Engineer: The target is an ABM domain-containing protein from bacteria: MSAPARPIVVVARWSVPASARAIVLALLPELQRQSLQEPGCLGYEVLHAPQALECIVLIERYRDSAAIEAHRSSTHYSSLVVERIVPLLSSRQVDLLETLD

The starting binder is a nanobody, numbered sequentially along its chain: QVQLQESGGGLVQPGGSLRLSCAASGFTGRILRDSWVRQAPGEGREWVSFIIRYDGGTYYADSVKGRFTIARDNVKNTLYLLMDSLKSDDTAVYYCAKRVLDPGFEIYDYWGQGTQVTVSS

Computed backbone of the complex, before any changes:
């Protein structure tokens, strides 16, 4: 562990039906707050596309792959993302990215 | 083997009614959402209705609100779509779809084979 693991950037794109948008938006502040409390979470941004209101984008930053596993094993991920948000999405796309250096 | 099988489609006149059924078997994971999706000739798939397992909430596309009802029978493990006041615009292949959390914690959508609904005078 003397050489730092490369930070991982997660870009998640969620498509949300209009009828579920308010519910999903209401869950995002708590999801962001709890994710930022994780030791390995370096950033958690929630974005929308002003010209495509169904589109929500998350830009997440983690210290390493173990930090992503800790995020995905957390109770807030299970209760908010898996149980409540994912069932409401029409589609989702998740990309894991690393810096090129 | 996961299987979803739709039935109840057919030819109906405008203003008529149909009830679609979707029998499900072979799931080893936890169902998060039950859905009906349709595809008209030459078009992409359009979601019609879904029911959320977490709270039982039901959702409808604007084009079908007030005319269609989604329901789930947990004893028979069967999903229904009651379709009233049918219009020619409702002509499509109707698919049952389920979003599932599998035992390995992956999320998958499973689809049935579809049932044809034709609304014509």
């Amino acid at each position: 562990m003397s050489a730092p693991a490369r930070p991982i950037v997660v870009v998640a794109r969620w498509s949300v039906p209009a009828s579920a948008r308010a519910i999903v938006l209401a869950l995002l502040p708590e999801l962001q707050r709890q994710s930022l409390q994780e030791p390995g979470c370096l950033g958690y941004e929630v974005l929308h596309a002003p010209q495509a209101l169904e589109c929500i984008v998350l830009i997440e930053r983690y210290r390493d792959s173990a930090a992503i596993e800790a995020h995905r094993s957390s109770t807030h991920y299970s209760s908010l993302v898996v149980e409540r948000i994912v069932p409401l999405l029409s589609s989702r796309q998740v990309d894991l990215l690393e810096t090129l250096d | 083997q996961v299987q979803l099988q739709e039935s109840g489609g057919g030819l109906v006149q405008p203003g008529g009614s149909l009830r679609l059924s979707c029998a499900a078997s072979g799931f080893t994971g936890r169902i998060l959402r039950d859905s009906w999706v349709r595809q008209a000739p030459g078009e992409g798939r359009e979601w019609v209705s879904f029911i959320i397992r977490y709270d039982g909430g039901t959702y409808y596309a604007d084009s079908v609100k007030g005319r269609f009802t989604i329901a789930r029978d947990n004893v028979k493990n069967t999903l229904y779509l009651l379709m009233d006041s049918l219009k020619s615009d409702d002509t499509a292949v109707y698919y049952c779809a389920k979003r599932v959390l599998d035992p390995g914690f992956e999320i998958y959508d499973y689809w049935g084979q579809g049932t044809q609904v034709t609304v014509s005078s």

Analyst: All structures and binding outcomes here are computed predictions, not measurements.

Engineer: The first mutant is I52L+I107V. Binder I52, in CDR2, rests on target P87 and L88, and binder I107, in CDR3, on target V86. Does predicted binding go down?

Analyst: Yes, it goes down, so the start remains the working design. No reliable pose emerges. Both edits keep hydrophobic side chains, which suggests that shape matters at one or both sites.

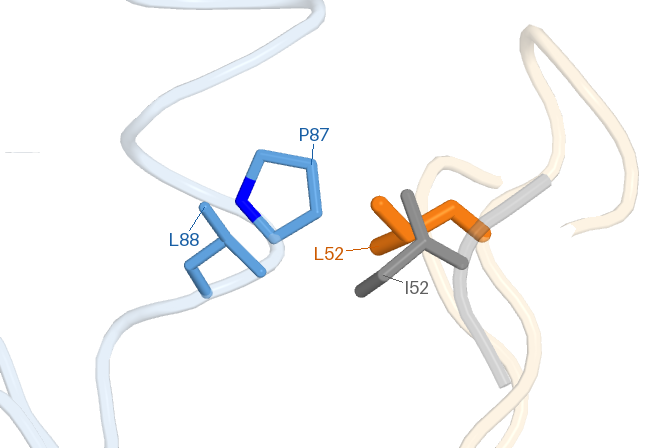
I52L beside target P87 and L88, with the old side chain gray, the new one orange and target residues blue. Only one of the repeated predictions is pictured each time, with dashes for its possible hydrogen bonds; the description keeps to bonds found in a majority of the models.

Engineer: In CDR1, binder R30 forms a salt bridge with target E83; in CDR2, binder Y54 lies against target E83 and R84. Following R30K+I52M+Y54A, how does the mutant compare?

Analyst: It is predicted to bind worse, with an uncertain pose. Lysine keeps the charge, but its shorter reach, methionine's flexibility or the missing ring could each hurt.

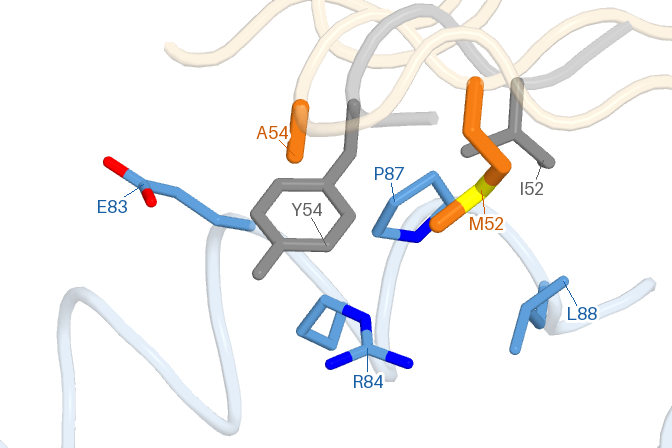
I52M+Y54A near target E83, R84, P87 and L88.

Engineer: Consider R99I+F105L, in CDR3. Binder R99 touches target V86 and hydrogen-bonds to the target backbone at V86 and L89; binder F105 has no steady contact. Does this raise, lower or preserve predicted binding?

Analyst: It raises it, and this becomes the working design. Binder I99 still touches target V86, without the hydrogen bonds, and binder L105 grazes target R72. Binder D109 gains a salt bridge with target R92, while binder L32 loses its packing on target P87. The bridge may help, but neither edit can be credited alone.

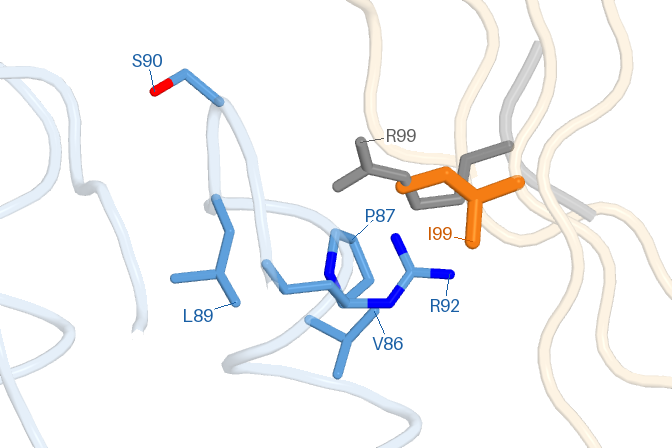
R99I among target V86, P87, L89, S90 and R92.

Engineer: Binder F50, in CDR2, covers target P17 and L88. After F50N, does predicted binding fall?

Analyst: Yes, it falls. N50 makes no steady contact, and binder W47, Y59 and I99 lose their packing on target P17, L88 and V86, respectively. A small polar amide probably cannot replace the ring on this nonpolar patch.

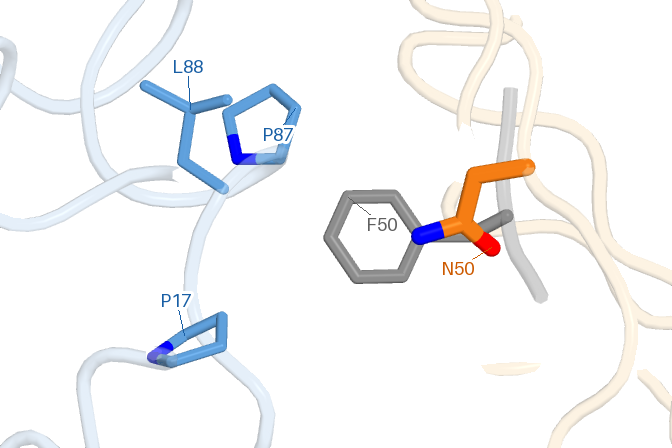
F50N beside target P17, P87 and L88.

Engineer: Binder Y54 now touches target E83, binder I99 meets target V86, and binder D109, in CDR3, pairs with target R92. How does Y54N+I99W+D109W compare?

Analyst: Predicted binding is far worse, with no dependable pose. The tryptophans may crowd the interface, and W109 cannot form the salt bridge.

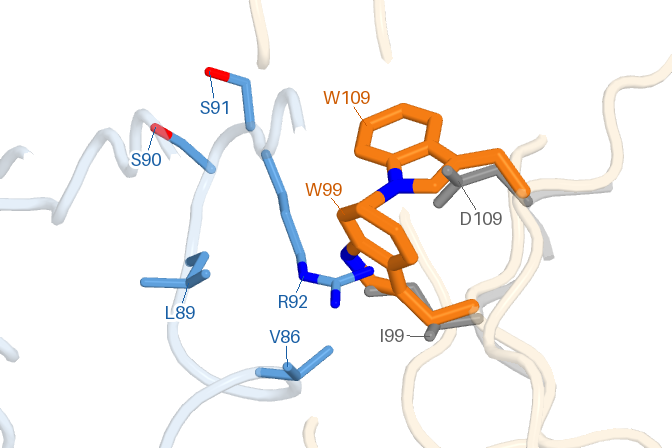
I99W+D109W near target V86, L89, S90, S91 and R92.

Engineer: Consider Y54F+I99R, again at the positions touching target E83 and V86. Does it raise, lower or preserve predicted binding?

Analyst: It lowers it. Binder F54 lies against target E83 and R84, and binder R99 regains its backbone hydrogen bonds, but the bridge from binder D109 to target R92 disappears. That trade may be unfavorable in this setting, though the lost hydroxyl could also matter.

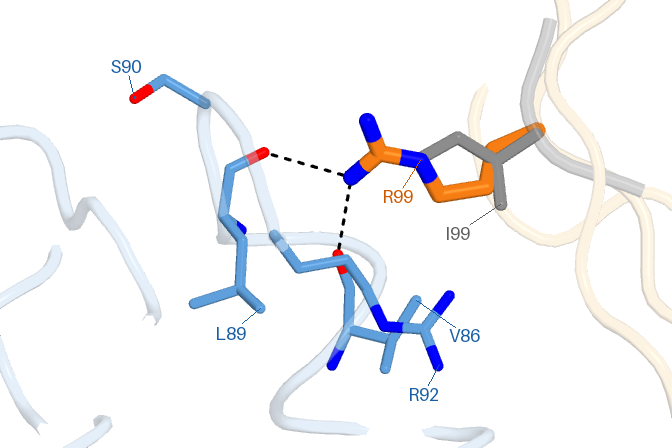
I99R beside target V86, L89, S90 and R92.

Engineer: Binder R30 pairs with target E83, binder Y59 in CDR2 touches target L88, and binder I107 touches target V86. After R30K+Y59R+I107W, does predicted binding drop?

Analyst: Yes, sharply, and the pose is unresolved. Charge beside a leucine or excess bulk beside a valine are plausible causes.

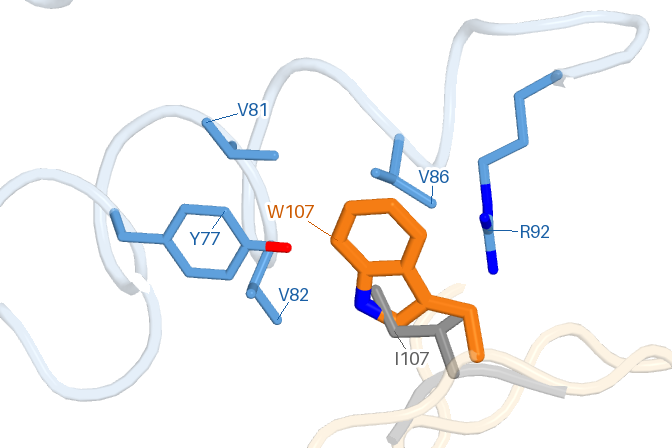
I107W among target Y77, V81, V82, V86 and R92.

Engineer: Binder E106, in CDR3, forms a salt bridge with target R72. Following E106W, how does the mutant compare?

Analyst: It is predicted to bind comparably and is not kept. The tryptophan lies against target R72, while binder Y59 and I107 gain contact with target S19 and V82, respectively. Packing may offset the lost charge pair.

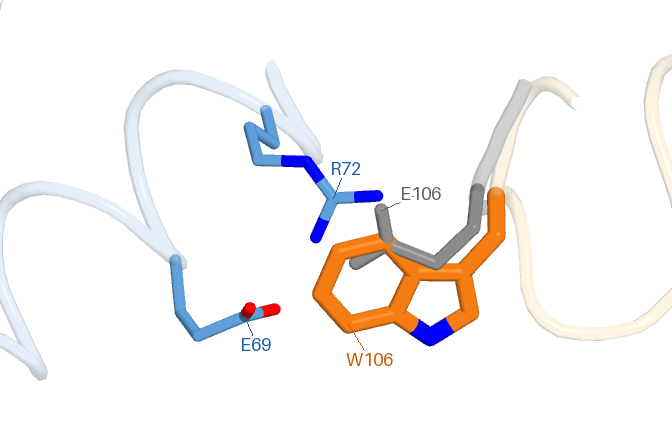
E106W beside target E69 and R72.

Engineer: Consider R30Y+I52E+L101W. Binder R30 pairs with target E83, binder I52 covers target P87 and L88, and binder L101, in CDR3, touches target V82. What happens to predicted binding?

Analyst: It falls steeply, with no trustworthy pose. Losing the bridge, putting a carboxylate against nonpolar residues and adding bulk could all contribute.

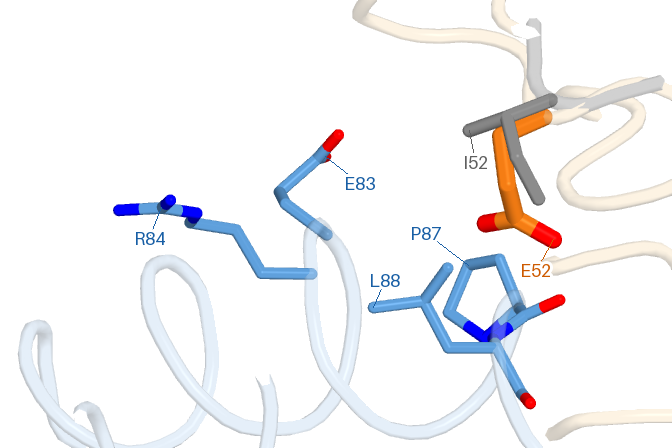
I52E laid onto the earlier design's pose, near target E83, R84, P87 and L88.

Engineer: Binder R33, in CDR1, rests on target P87 and hydrogen-bonds to the target backbone at P87 and L89. Binder Y108, in CDR3, only brushes target R92. After R33L+Y108D, does predicted binding go down?

Analyst: Yes, a long way, and the binder cannot be placed reliably. Leucine's side chain cannot donate hydrogen bonds, a likely cost, though the new aspartate may share the blame.

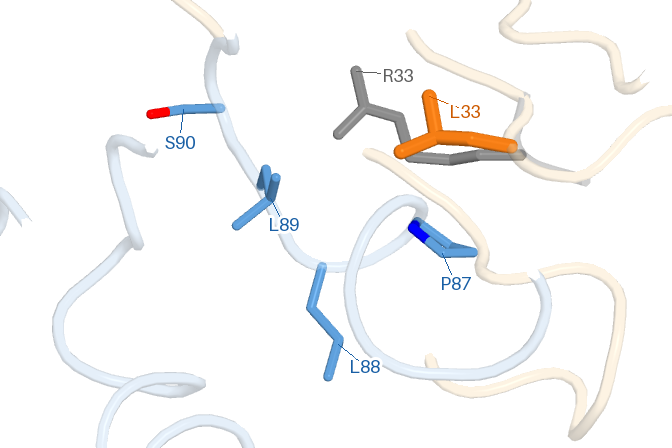
R33L laid onto the earlier design's pose, near target P87, L88, L89 and S90.

Engineer: R33V+I107Q changes that same arginine and the binder isoleucine touching target V86. How does it compare with the working design?

Analyst: It is predicted to bind far worse, without a settled pose. Valine cannot replace arginine's hydrogen bonds, and polar glutamine probably suits target V86 poorly.

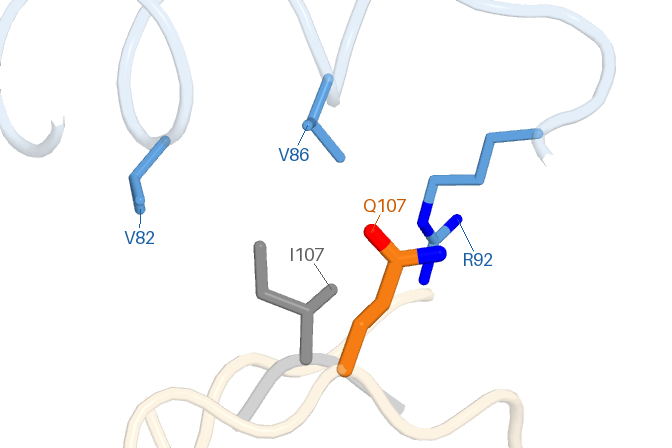
I107Q laid onto the earlier design's pose, near target V82, V86 and R92.

Engineer: Consider Y59H+L105D. Binder Y59 touches target L88, and binder L105 grazes target R72. Does it raise, lower or preserve predicted binding?

Analyst: It roughly preserves it, and neither edit is kept. Binder H59 hydrogen-bonds to target S19 and touches target S19 and A20, perhaps compensating for leaving target L88. Binder D105 finds no steady partner, while binder I107 gains contact with target V82.

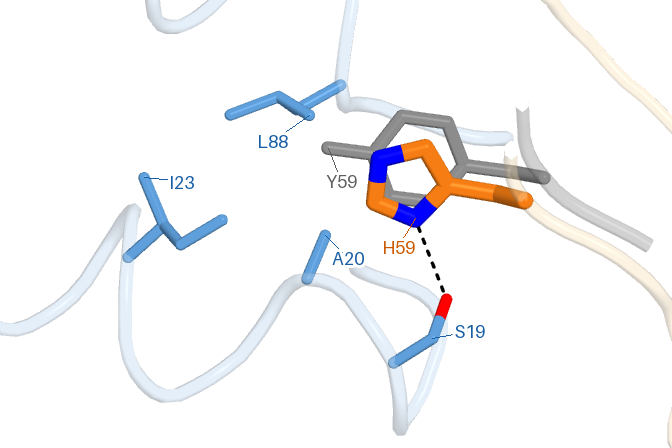
Y59H beside target S19, A20, I23 and L88.

Engineer: Binder I52 sits on target P87 and L88. After I52T, does predicted binding fall?

Analyst: No, it rises instead, and I52T joins the working design. Threonine keeps those contacts, while binder Y59 and I107 reach target S19 and V82, respectively. Like isoleucine, and unlike leucine, methionine or glutamate, threonine branches next to the backbone, so it may offer a similar fit with less bulk.

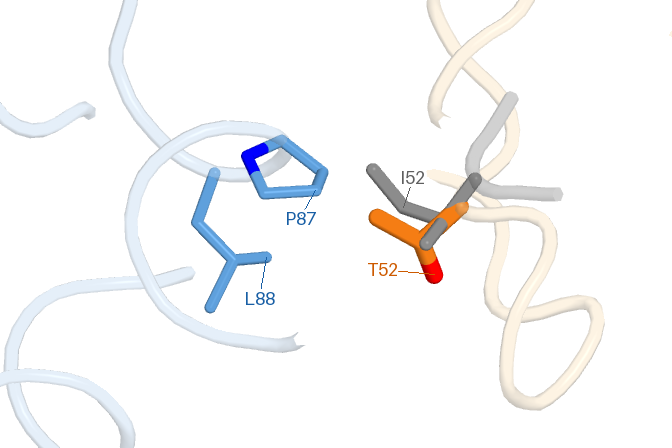
I52T beside target P87 and L88.

Engineer: Binder L32, in CDR1, skims target V82, E83 and P87. Binder F50 covers target P17 and L88, and binder D109 pairs with target R92. How does L32A+F50T+D109E compare?

Analyst: Computed binding is far worse, and the pose is uncertain. Losing the ring may hurt, as with F50N, but the other edits are not cleared.

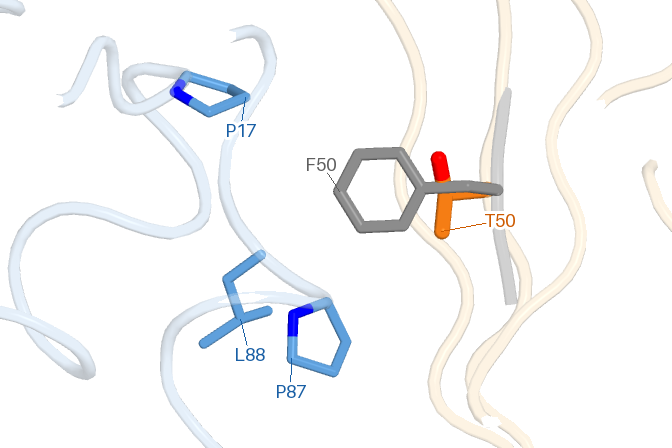
F50T laid onto the earlier design's pose, near target P17, P87 and L88.

Engineer: Consider R33W+L101Y+D109S, replacing binder residues that contact the target's backbone, V82 and R92, respectively. Which way does predicted binding move?

Analyst: Far down, with no credible pose. Bulky rings may fit poorly, tryptophan is unlikely to reproduce arginine's hydrogen bonding, and serine cannot keep the salt bridge.

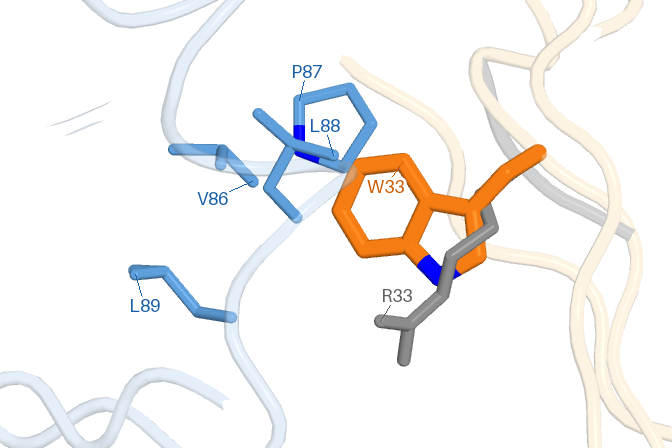
R33W laid onto the earlier design's pose, near target V86, P87, L88 and L89.

Engineer: Binder Y54 now touches target R84, and binder I107 touches target V82 and V86. After Y54H+I107L, does predicted binding drop?

Analyst: No, it stays about level, and the working design stands. Binder H54 just brushes target E83 and R84, and binder L107 keeps only target V86. Retaining a ring and an aliphatic side chain may be enough.

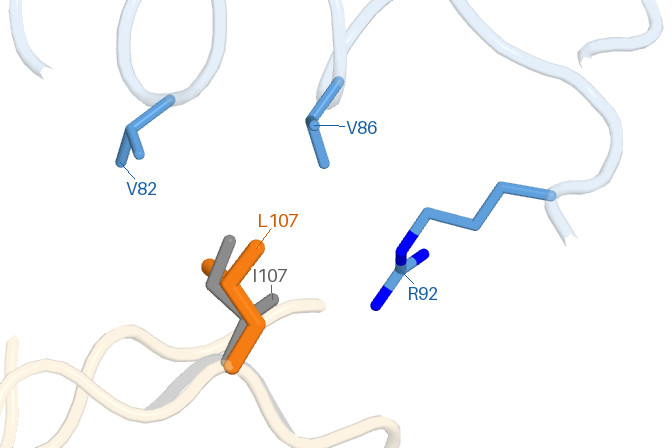
I107L beside target V82, V86 and R92.

Engineer: Binder R33 holds the target backbone at P87 and L89, and binder I99 touches target V86. Following R33I+I99S, how does the mutant compare?

Analyst: It is predicted to bind far worse, with no reliable placement. Neither position now offers arginine to the target backbone, and serine probably covers target V86 poorly.

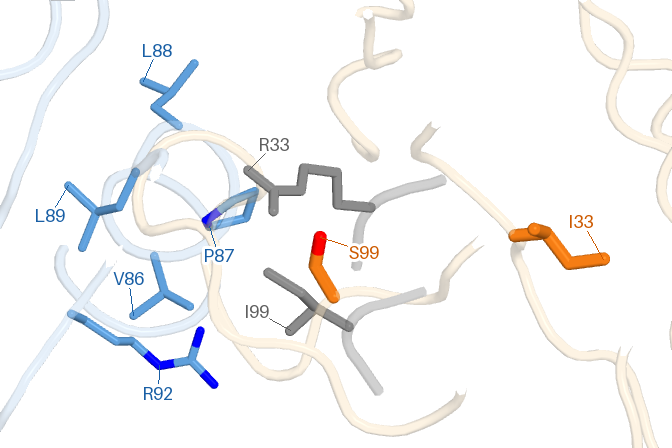
R33I+I99S laid onto the earlier design's pose, near target V86, P87, L88, L89 and R92.

Engineer: Consider Y54F+I99R+L101V. The old residues touch target R84, V86 and V82, respectively. Does it raise, lower or preserve predicted binding?

Analyst: It raises it, and all three edits are kept. Binder F54 touches target E83 and R84, binder R99 hydrogen-bonds to the target backbone at V86 and L89, and binder V101 keeps target V82. Binder L32 and Y59 gain packing on target P87 and I23, respectively, while binder W47, I107 and D109 lose target P17, V82 and R92.

Y54F+I99R was predicted to hurt earlier, so the smaller V101, the T52 background or both may change its effect. The contacts alone do not explain the reversal.

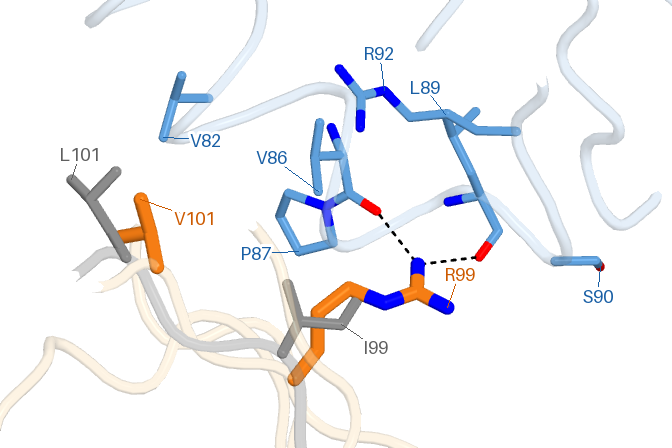
I99R+L101V among target V82, V86, P87, L89, S90 and R92.

Engineer: Binder F54 lies against target E83 and R84. After F54W, does predicted binding go down?

Analyst: No, it stays about level, so F54 remains. Tryptophan touches the same residues, and binder L32 adds contact with target E83. The larger ring seems tolerated without clear benefit.

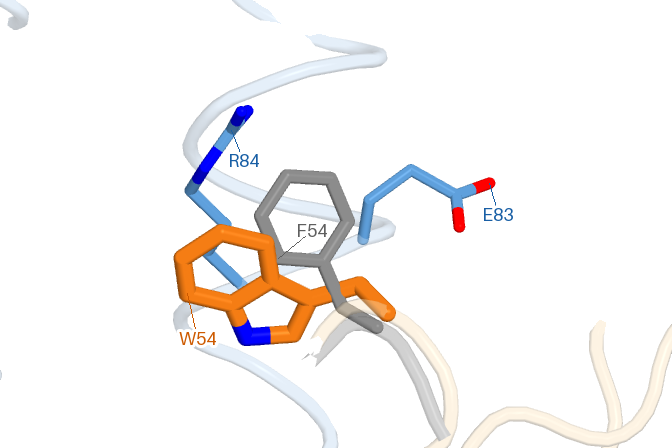
F54W beside target E83 and R84.

Engineer: Which design is best overall?

Analyst: The one carrying I52T+Y54F+L101V+F105L. It is predicted to bind far better than the start, with moderate confidence in its modelled interface. Its sequence is: QVQLQESGGGLVQPGGSLRLSCAASGFTGRILRDSWVRQAPGEGREWVSFITRFDGGTYYADSVKGRFTIARDNVKNTLYLLMDSLKSDDTAVYYCAKRVVDPGLEIYDYWGQGTQVTVSS

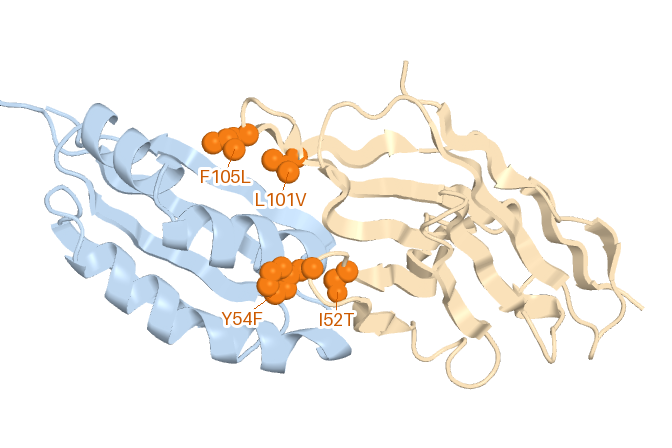
The whole final complex, with the target pale blue, the binder pale orange and side chains that differ from the start as orange spheres.

Engineer: What does this target want from a binder?

Analyst: The predictions favor snug packing on target V82, V86, P87 and L88, with hydrogen bonds to the nearby backbone. Binder R33 supplies such bonds, and every mutant replacing it fares far worse, though always alongside other edits. Binder position 99 takes arginine or isoleucine, depending on context.

Elsewhere on the binder, they favor phenylalanine at 50 and compact threonine at 52, both supported by single edits. Less directly, they favor modest aliphatic side chains at 32, 101 and 107, rings at 54 and 59, and R30 facing target E83. Binder positions 105 and 106 appear more tolerant.

The predictions argue against removing binder R33 or shrinking binder F50. Judging from combined edits, they also disfavor charge at binder 52 or 59, a polar side chain at 107, and large aromatics at 99, 101 or 107.